# Fitting a small binder to the helices of a tetratricopeptide repeat protein

A helical surface that mixes oily and polar groups poses an awkward chemical problem. A binder has to cover the hydrocarbon while finding partners for any polar atoms it cuts off from water, and tyrosine and lysine side chains offer both kinds of chemistry at once. The target here, a tetratricopeptide repeat protein from Prolixibacter (possibly just one domain of it), presented such a surface to an 84-residue minibinder.

Target sequence: MNEKLTKAKEAYERGELEEVFSILNNDEINELDSTVNMLLGMSYYKMQEWGKALNCFNAVVSVEPENKNAKGYIDMIQNILKFYHKDRYNP

Starting binder: QNLSELYVRPKPGLTYKELKKKLSPEQIEIFNKKAKETGTDPEELDAIAIFYIYDDENDEEPKLIIVKYLDPNGEVVSVELPPQ

The two are predicted to dock like this:
Amino acid sequence: MNEKLTKAKEAYERGELEEVFSILNNDEINELDSTVNMLLGMSYYKMQEWGKALNCFNAVVSVEPENKNAKGYIDMIQNILKFYHKDRYNP
Amino acid sequence: QNLSELYVRPKPGLTYKELKKKLSPEQIEIFNKKAKETGTDPEELDAIAIFYIYDDENDEEPKLIIVKYLDPNGEVVSVELPPQ
Repeated sequence: MNEKLTKAKEAYERGELEEVFSILNNDEINELDSTVNMLLGMSYYKMQEWGKALNCFNAVVSVEPENKNAKGYIDMIQNILKFYHKDRYNP
Repeated sequence: QNLSELYVRPKPGLTYKELKKKLSPEQIEIFNKKAKETGTDPEELDAIAIFYIYDDENDEEPKLIIVKYLDPNGEVVSVELPPQ
């Protein structure tokens, strides 16, 4: 198991999102790794960085089309964005 | 011309611990029942979103609260809660 991935998971569980990004948004990390993209996407989700979260989850689905967690997050973001636009009422 | 029906204020990105801070014990009991019915351990949830729904943008109290979470199959589940 990748030591950096374990540390990133632990940081995520503590809510230390800046630490997650410091560990994973790094040249040493494989950007195509689905576990990395799941953690980054979940962290961007908590930061309400919807576009960046979607990029991560879409990358997971592109490699793992059957990944229900990634699809669930995409669906949840769509649910949130639908109401954000309605709440702000921007013609 | 758009017709204004309801005002929705989402609060996404919540853990179960954070959800408990925002809801009453009675509201949490309803949530827990639904989570159990969908095979979900509420303590493991960390992508919860609350949607506060108002009739009027100036109201202090919502008309309705919807909480959404992801079940173990990755499906978005909605729980309707009474306002406090």

All structures and outcomes here were computed, so every verdict on binding is a prediction rather than a measurement.

In the starting model, the binder's first strand laid V8, P10 and P12 against target residues Q48, W50, I80, F83 and Y84. Binder residues G13, D46 and A47 made hydrogen bonds around the target's Y12, Y45 and K46. The binder's F51, K68, L70 and V76 covered a helical stretch of the target from G72 to F83. A script chose the swaps, applying each to the best design so far.

## N58E

The N58E variant was predicted to bring no gain and no loss. Binder position 58 sat in a loop, where neither asparagine nor glutamate made steady contact with the target. The added negative charge apparently had nothing to act on, and the starting design stayed in place.

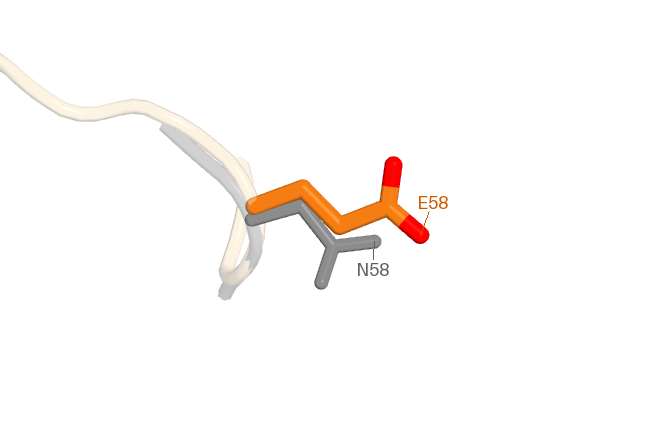
Close-up of N58E, with no target residue near enough to draw; these close-ups show the old side chain in gray, the new one in orange and target residues in blue. Only one of the repeated predictions is pictured each time, with dashes for its possible hydrogen bonds; the text follows the consensus of the predictions, so the two can differ.

## P10F

P10F was unfavorable for predicted binding and was not kept. In the binder's first strand, proline had rested against the target's Y84. Phenylalanine reached the target's W50 and I80 as well, but the binder's P12 lost its own contact with I80. The large ring may have displaced a neighbor as it gained surface, so touching more residues did not mean fitting better.

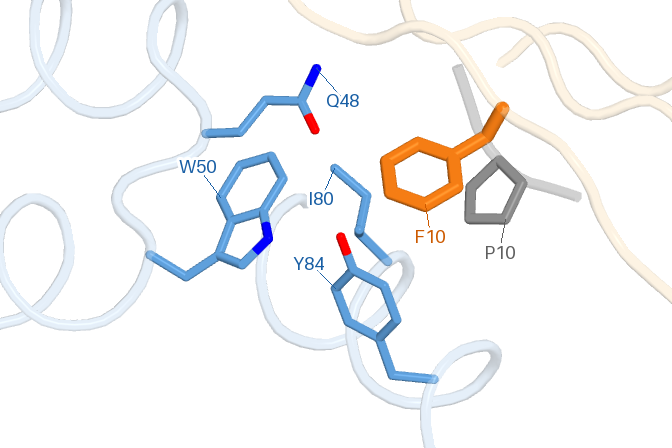
P10F beside target residues Q48, W50, I80 and Y84.

## E5Q and L70F

The verdict on E5Q with L70F was a large drop in predicted binding, and both were discarded. Binder E5 was a loop residue with no steady contact, whereas L70, in the third strand, lay against the target's G72, Y73 and M76. The variant could not be placed on the target with confidence. A rigid ring may have been a poor substitute for leucine so close to the helix, though the two swaps were not tested separately.

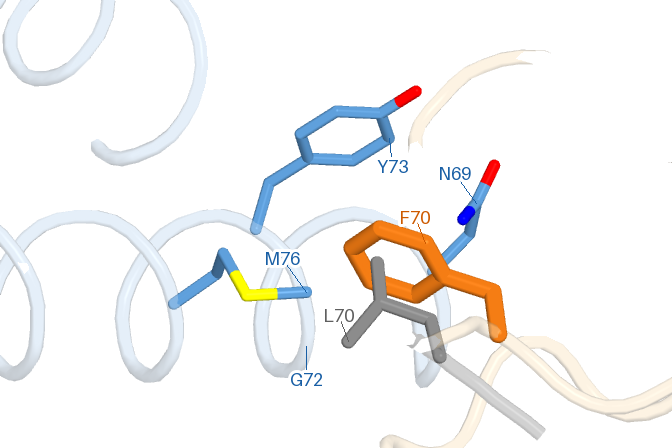
L70F with target residues N69, G72, Y73 and M76.

## P12Y and T15E

With P12Y and T15E, the modeled complex seemed far more loosely bound, so neither was retained. Both sat in the binder's first strand. Tyrosine touched the same target residues as proline had, Q48, W50 and I80, and glutamate turned a glancing contact with the target's K46 into a salt bridge.

Elsewhere, however, the binder's P10 came away from the target's Y84, and the backbone of binder G13 lost its hydrogen bond to K46. One or both swaps may have unsettled the strand, at a cost the new charge pair could not cover.

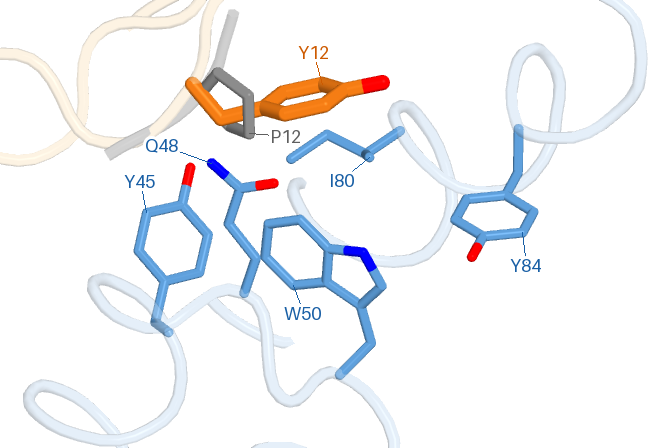
P12Y among target residues Y45, Q48, W50, I80 and Y84.

## K68Q

The K68Q variant was predicted to bind worse and was dropped. This lysine, in the binder's third strand, had lain along the target's M76 and N79 while hydrogen bonding to N79. Glutamine kept the hydrogen bond but not the packing, perhaps because its hydrocarbon stem is shorter.

The effects spread. Binder V76 gained contact with the target's G72, but binder L70 left M76, and the backbone hydrogen bonds from binder G13 and A47 to the target's K46 and Y45 disappeared.

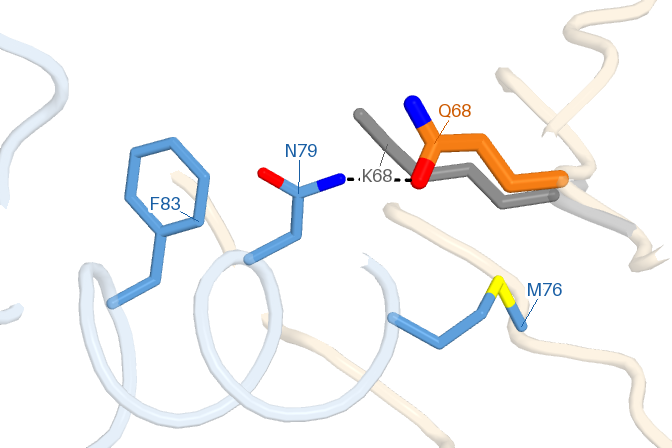
K68Q near target residues M76, N79 and F83.

## N2L

N2L had essentially no effect on predicted binding, and the starting design remained the best so far. Neither side chain at this loop position near the binder's N-terminus engaged the target steadily. Contacts did appear elsewhere: binder L6 formed a backbone hydrogen bond with the target's Y89, and binder P10 and F51 reached the target's F83 and N79, respectively. They brought no clear benefit.

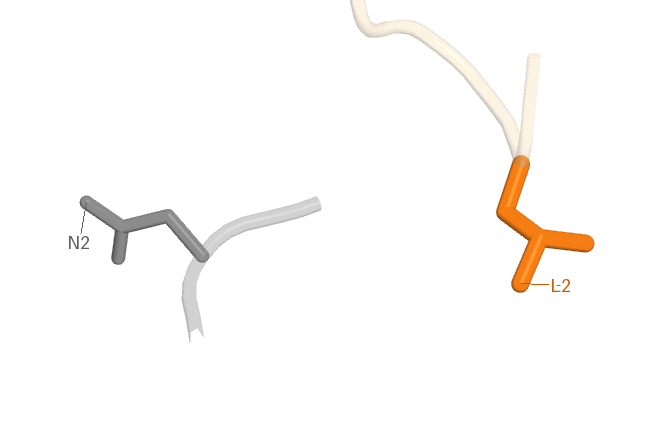
N2L with the old binder laid onto the new pose and no target residue close enough to draw.

## A49W and G74W

Together, A49W and G74W were judged strongly destabilizing for the modeled complex and were set aside. Binder A49, in the second strand, had only grazed the target's Y45, M76 and I80. Binder G74, in the fourth, had grazed the target's K68 and G72. With tryptophan at both positions, no reliable pose emerged. A light contact need not mean there is room for a large ring, and losing glycine can also strain a backbone, but either swap could have been responsible.

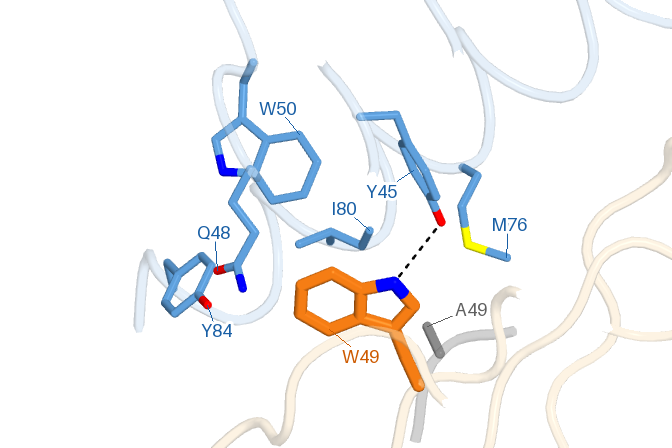
A49W with target residues Y45, Q48, W50, M76, I80 and Y84.

## Y69N

With Y69N, the complex was predicted to be much weaker, and the swap was rejected. Binder Y69 only brushed the target's M76, yet the variant had no dependable pose, so direct contacts hardly explain the result. Neighboring side chains on a strand point in opposite directions, and this tyrosine may have supported the binder's own fold while the flanking K68 and L70 faced the target.

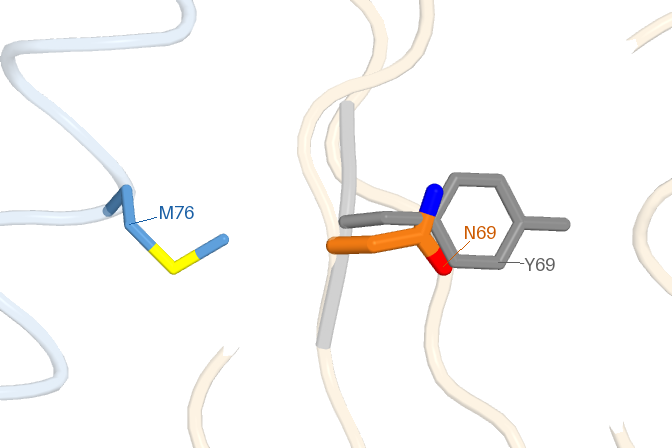
Y69N and target residue M76.

## K68M

The K68M variant was another to drop, with far worse predicted binding. Methionine offered a long, flexible chain that might have packed on the target's M76, but it could not replace lysine's charge or its hydrogen bond to the target's N79. The model found no convincing placement. Taken with K68Q, this suggested that binder position 68 benefited from both parts of lysine, the hydrocarbon stem and the polar tip.

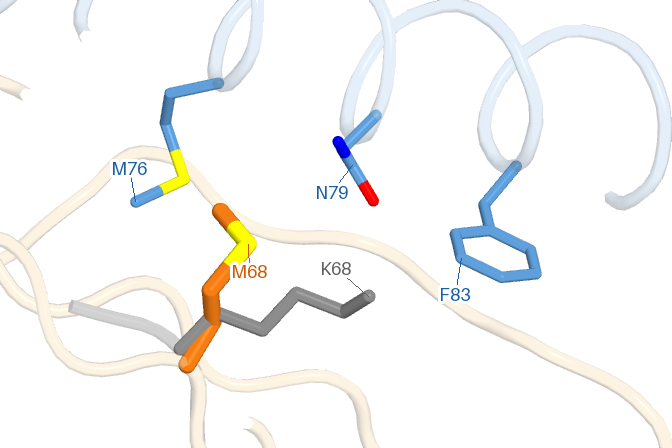
K68M laid onto the earlier design's pose, with target residues M76, N79 and F83.

## L14F and A47L

Pairing L14F with A47L was highly unfavorable in the prediction, and neither went forward. Binder L14, in the first strand, had made only slight contact with the target's K46. Binder A47, in the second, had nestled against the target's Y45 and Y73, with a backbone hydrogen bond to Y45. The variant yielded no trustworthy pose. Extra hydrophobic bulk may have suited this partly polar corner badly, although the blame could not be assigned to one swap.

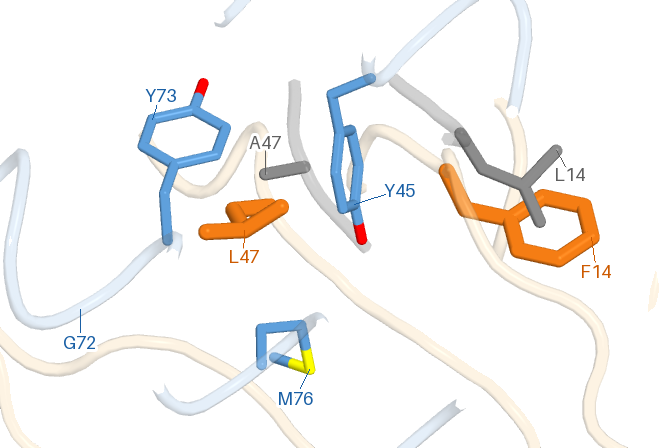
A47L and L14F, with target residues Y45, G72, Y73 and M76.

## E5G and A47N

The verdict on E5G with A47N was stabilizing for predicted binding, and this became the best design so far. Binder loop position 5 still had no steady contact. Asparagine at binder position 47 preserved alanine's backbone hydrogen bond to the target's Y45 and its packing on Y45 and Y73. A small amide is chemically plausible beside tyrosine hydroxyls, but the unchanged contacts did not explain the gain, and neither swap could be credited alone.

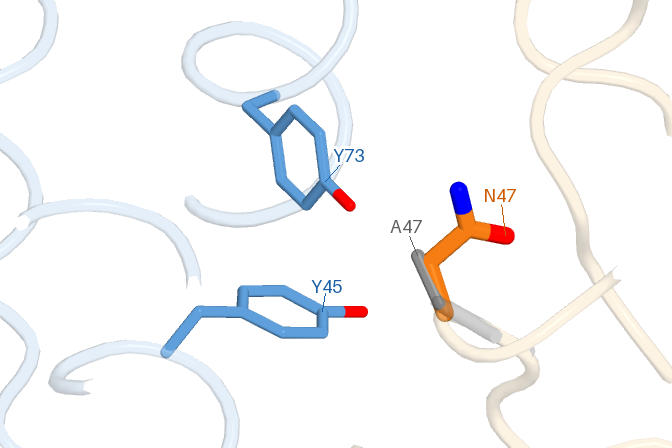
A47N beside target residues Y45 and Y73.

## P10I

With P10I added, the modeled complex seemed more tightly bound, making this the best design so far, with E5G and A47N carried along. Isoleucine kept proline's contact with the target's Y84 and added I80, which the binder's P12 and A49 gave up. Its branched side chain suits a strand and may have fitted this hydrophobic patch better than either proline or phenylalanine.

The polar contacts changed too. Binder D46 exchanged a backbone hydrogen bond to the target's K46 for a salt bridge, and binder N47 gained hydrogen bonds to the target's Y12 and K46. Some of the benefit may therefore have arisen away from the swap itself.

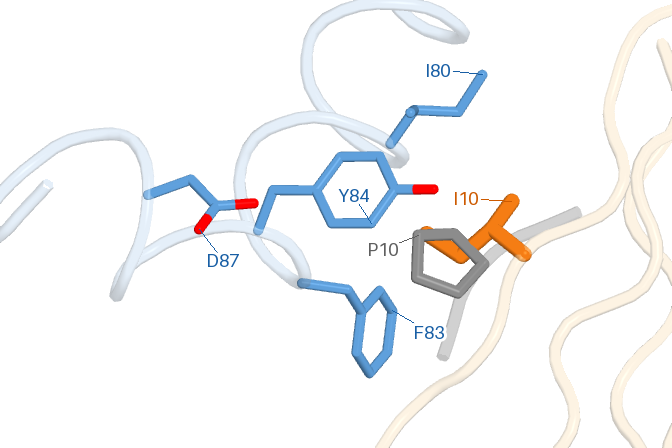
P10I with target residues I80, F83, Y84 and D87.

## I10F and N47V

The variant combining I10F and N47V was predicted to bind far worse and was dropped. Phenylalanine at binder position 10 still touched the target's I80 and Y84. Valine at binder position 47 still packed on the target's Y45 and Y73, but lost asparagine's hydrogen bonds to Y12, K46 and Y73, along with the backbone bond to Y45. Binder D46 also lost its hydrogen bond and salt bridge, and binder L70 left the target's M76.

Valine has no polar side-chain atoms, so it could plausibly have undone this network. However, phenylalanine had already fared poorly at position 10 and may have shared the blame.

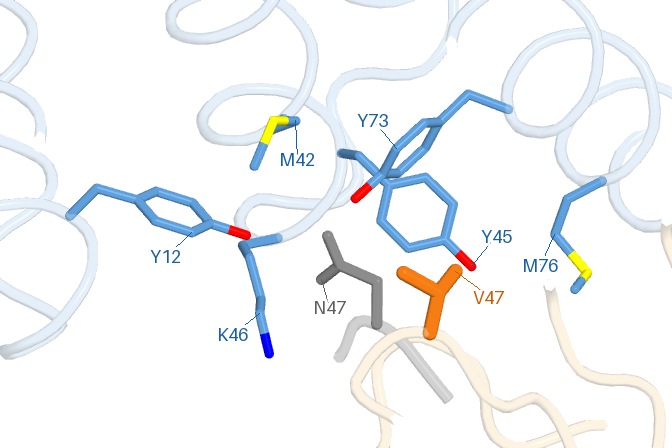
N47V among target residues Y12, M42, Y45, K46, Y73 and M76.

## N73Y and V76A

N73Y with V76A was strongly unfavorable for predicted binding, and both were discarded. At binder loop position 73, tyrosine skimmed the target's K68 just as asparagine had. In the binder's fourth strand, V76 had packed on the target's D75 and M76, whereas alanine only brushed D75, and the binder shifted. Trimming valine may have removed a support at the edge of the interface, though the tyrosine could also have contributed.

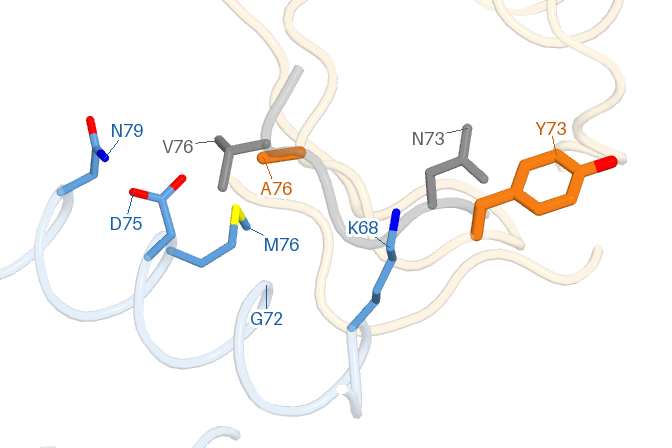
V76A and N73Y, with target residues K68, G72, D75, M76 and N79.

## N47R

N47R was judged severely destabilizing for predicted binding and was not kept. The binder's asparagine had been hydrogen bonded among the target's Y12, Y45, K46 and Y73, and with arginine there the pose became uncertain. Arginine can donate hydrogen bonds, but it is much longer and would bring a positive charge close to the target's K46. Polarity alone was apparently not enough.

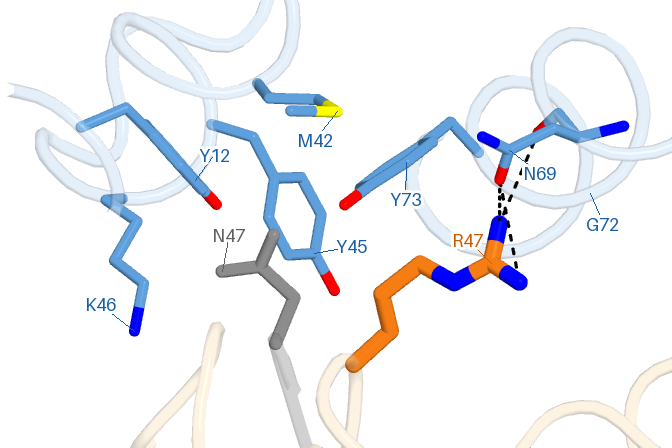
N47R with target residues Y12, M42, Y45, K46, N69, G72 and Y73.

## I10A

With I10A, the modeled complex seemed about as tightly bound, so isoleucine stayed. Alanine gave up the packing on the target's I80 and Y84 and made a backbone hydrogen bond to Q48 as the binder shifted. Binder V8 moved from the target's F83 to Y84, binder P12 reached the target's Y45 and K46, and binder D46 lost its hydrogen bond to Y12 and its salt bridge to K46. The new arrangement apparently compensated, suggesting that the first strand had more than one workable fit.

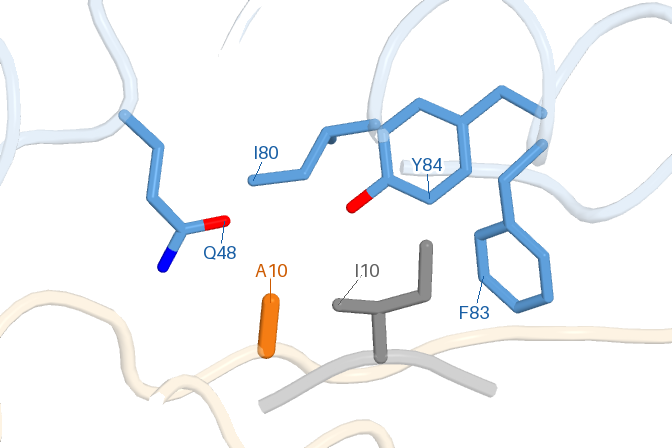
I10A near target residues Q48, I80, F83 and Y84.

## What this target wants from a binder

The best design overall carried E5G, P10I and A47N. It was predicted to bind far better than the starting design, with a confidently modeled interface.

Final binder: QNLSGLYVRIKPGLTYKELKKKLSPEQIEIFNKKAKETGTDPEELDNIAIFYIYDDENDEEPKLIIVKYLDPNGEVVSVELPPQ

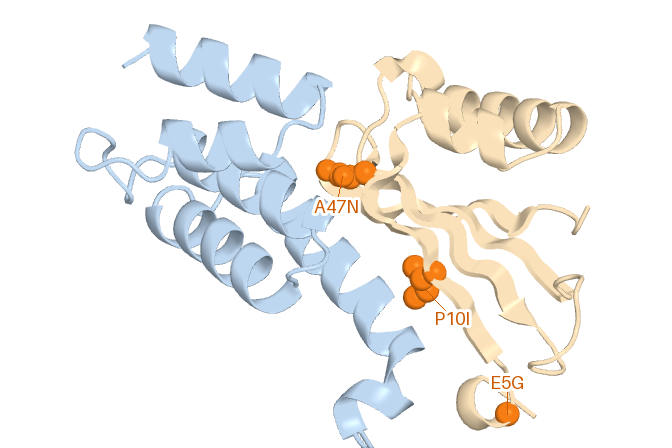
The whole final complex, with the target in pale blue, the binder in pale orange and side chains that differ from the start as orange spheres.

The predictions favored compact polar residues facing the target's Y12, Y45, K46 and Y73. Binder D46 supplied a hydrogen bond and a salt bridge, N47 linked these target residues through its side chain and backbone, and G13 added a backbone bond. Arginine at binder position 47 fared badly, as did the paired swaps that put leucine or valine there.

Across the target's W50, I80, F83 and Y84, the favored design used hydrophobic side chains at binder V8, I10, P12 and F51. Isoleucine beat proline at position 10, alanine roughly matched isoleucine in a shifted pose, and phenylalanine did poorly. Around the target's M76, the predictions favored keeping the binder's aliphatic L70 and V76, along with K68, whose stem packed on M76 while its tip reached N79.

The models argued against adding large aromatic rings at close contacts, though most such swaps came in pairs, and against replacing binder Y69 with asparagine, despite its slight contact. Swaps at binder loop positions 2 and 58, away from the target, made little predicted difference.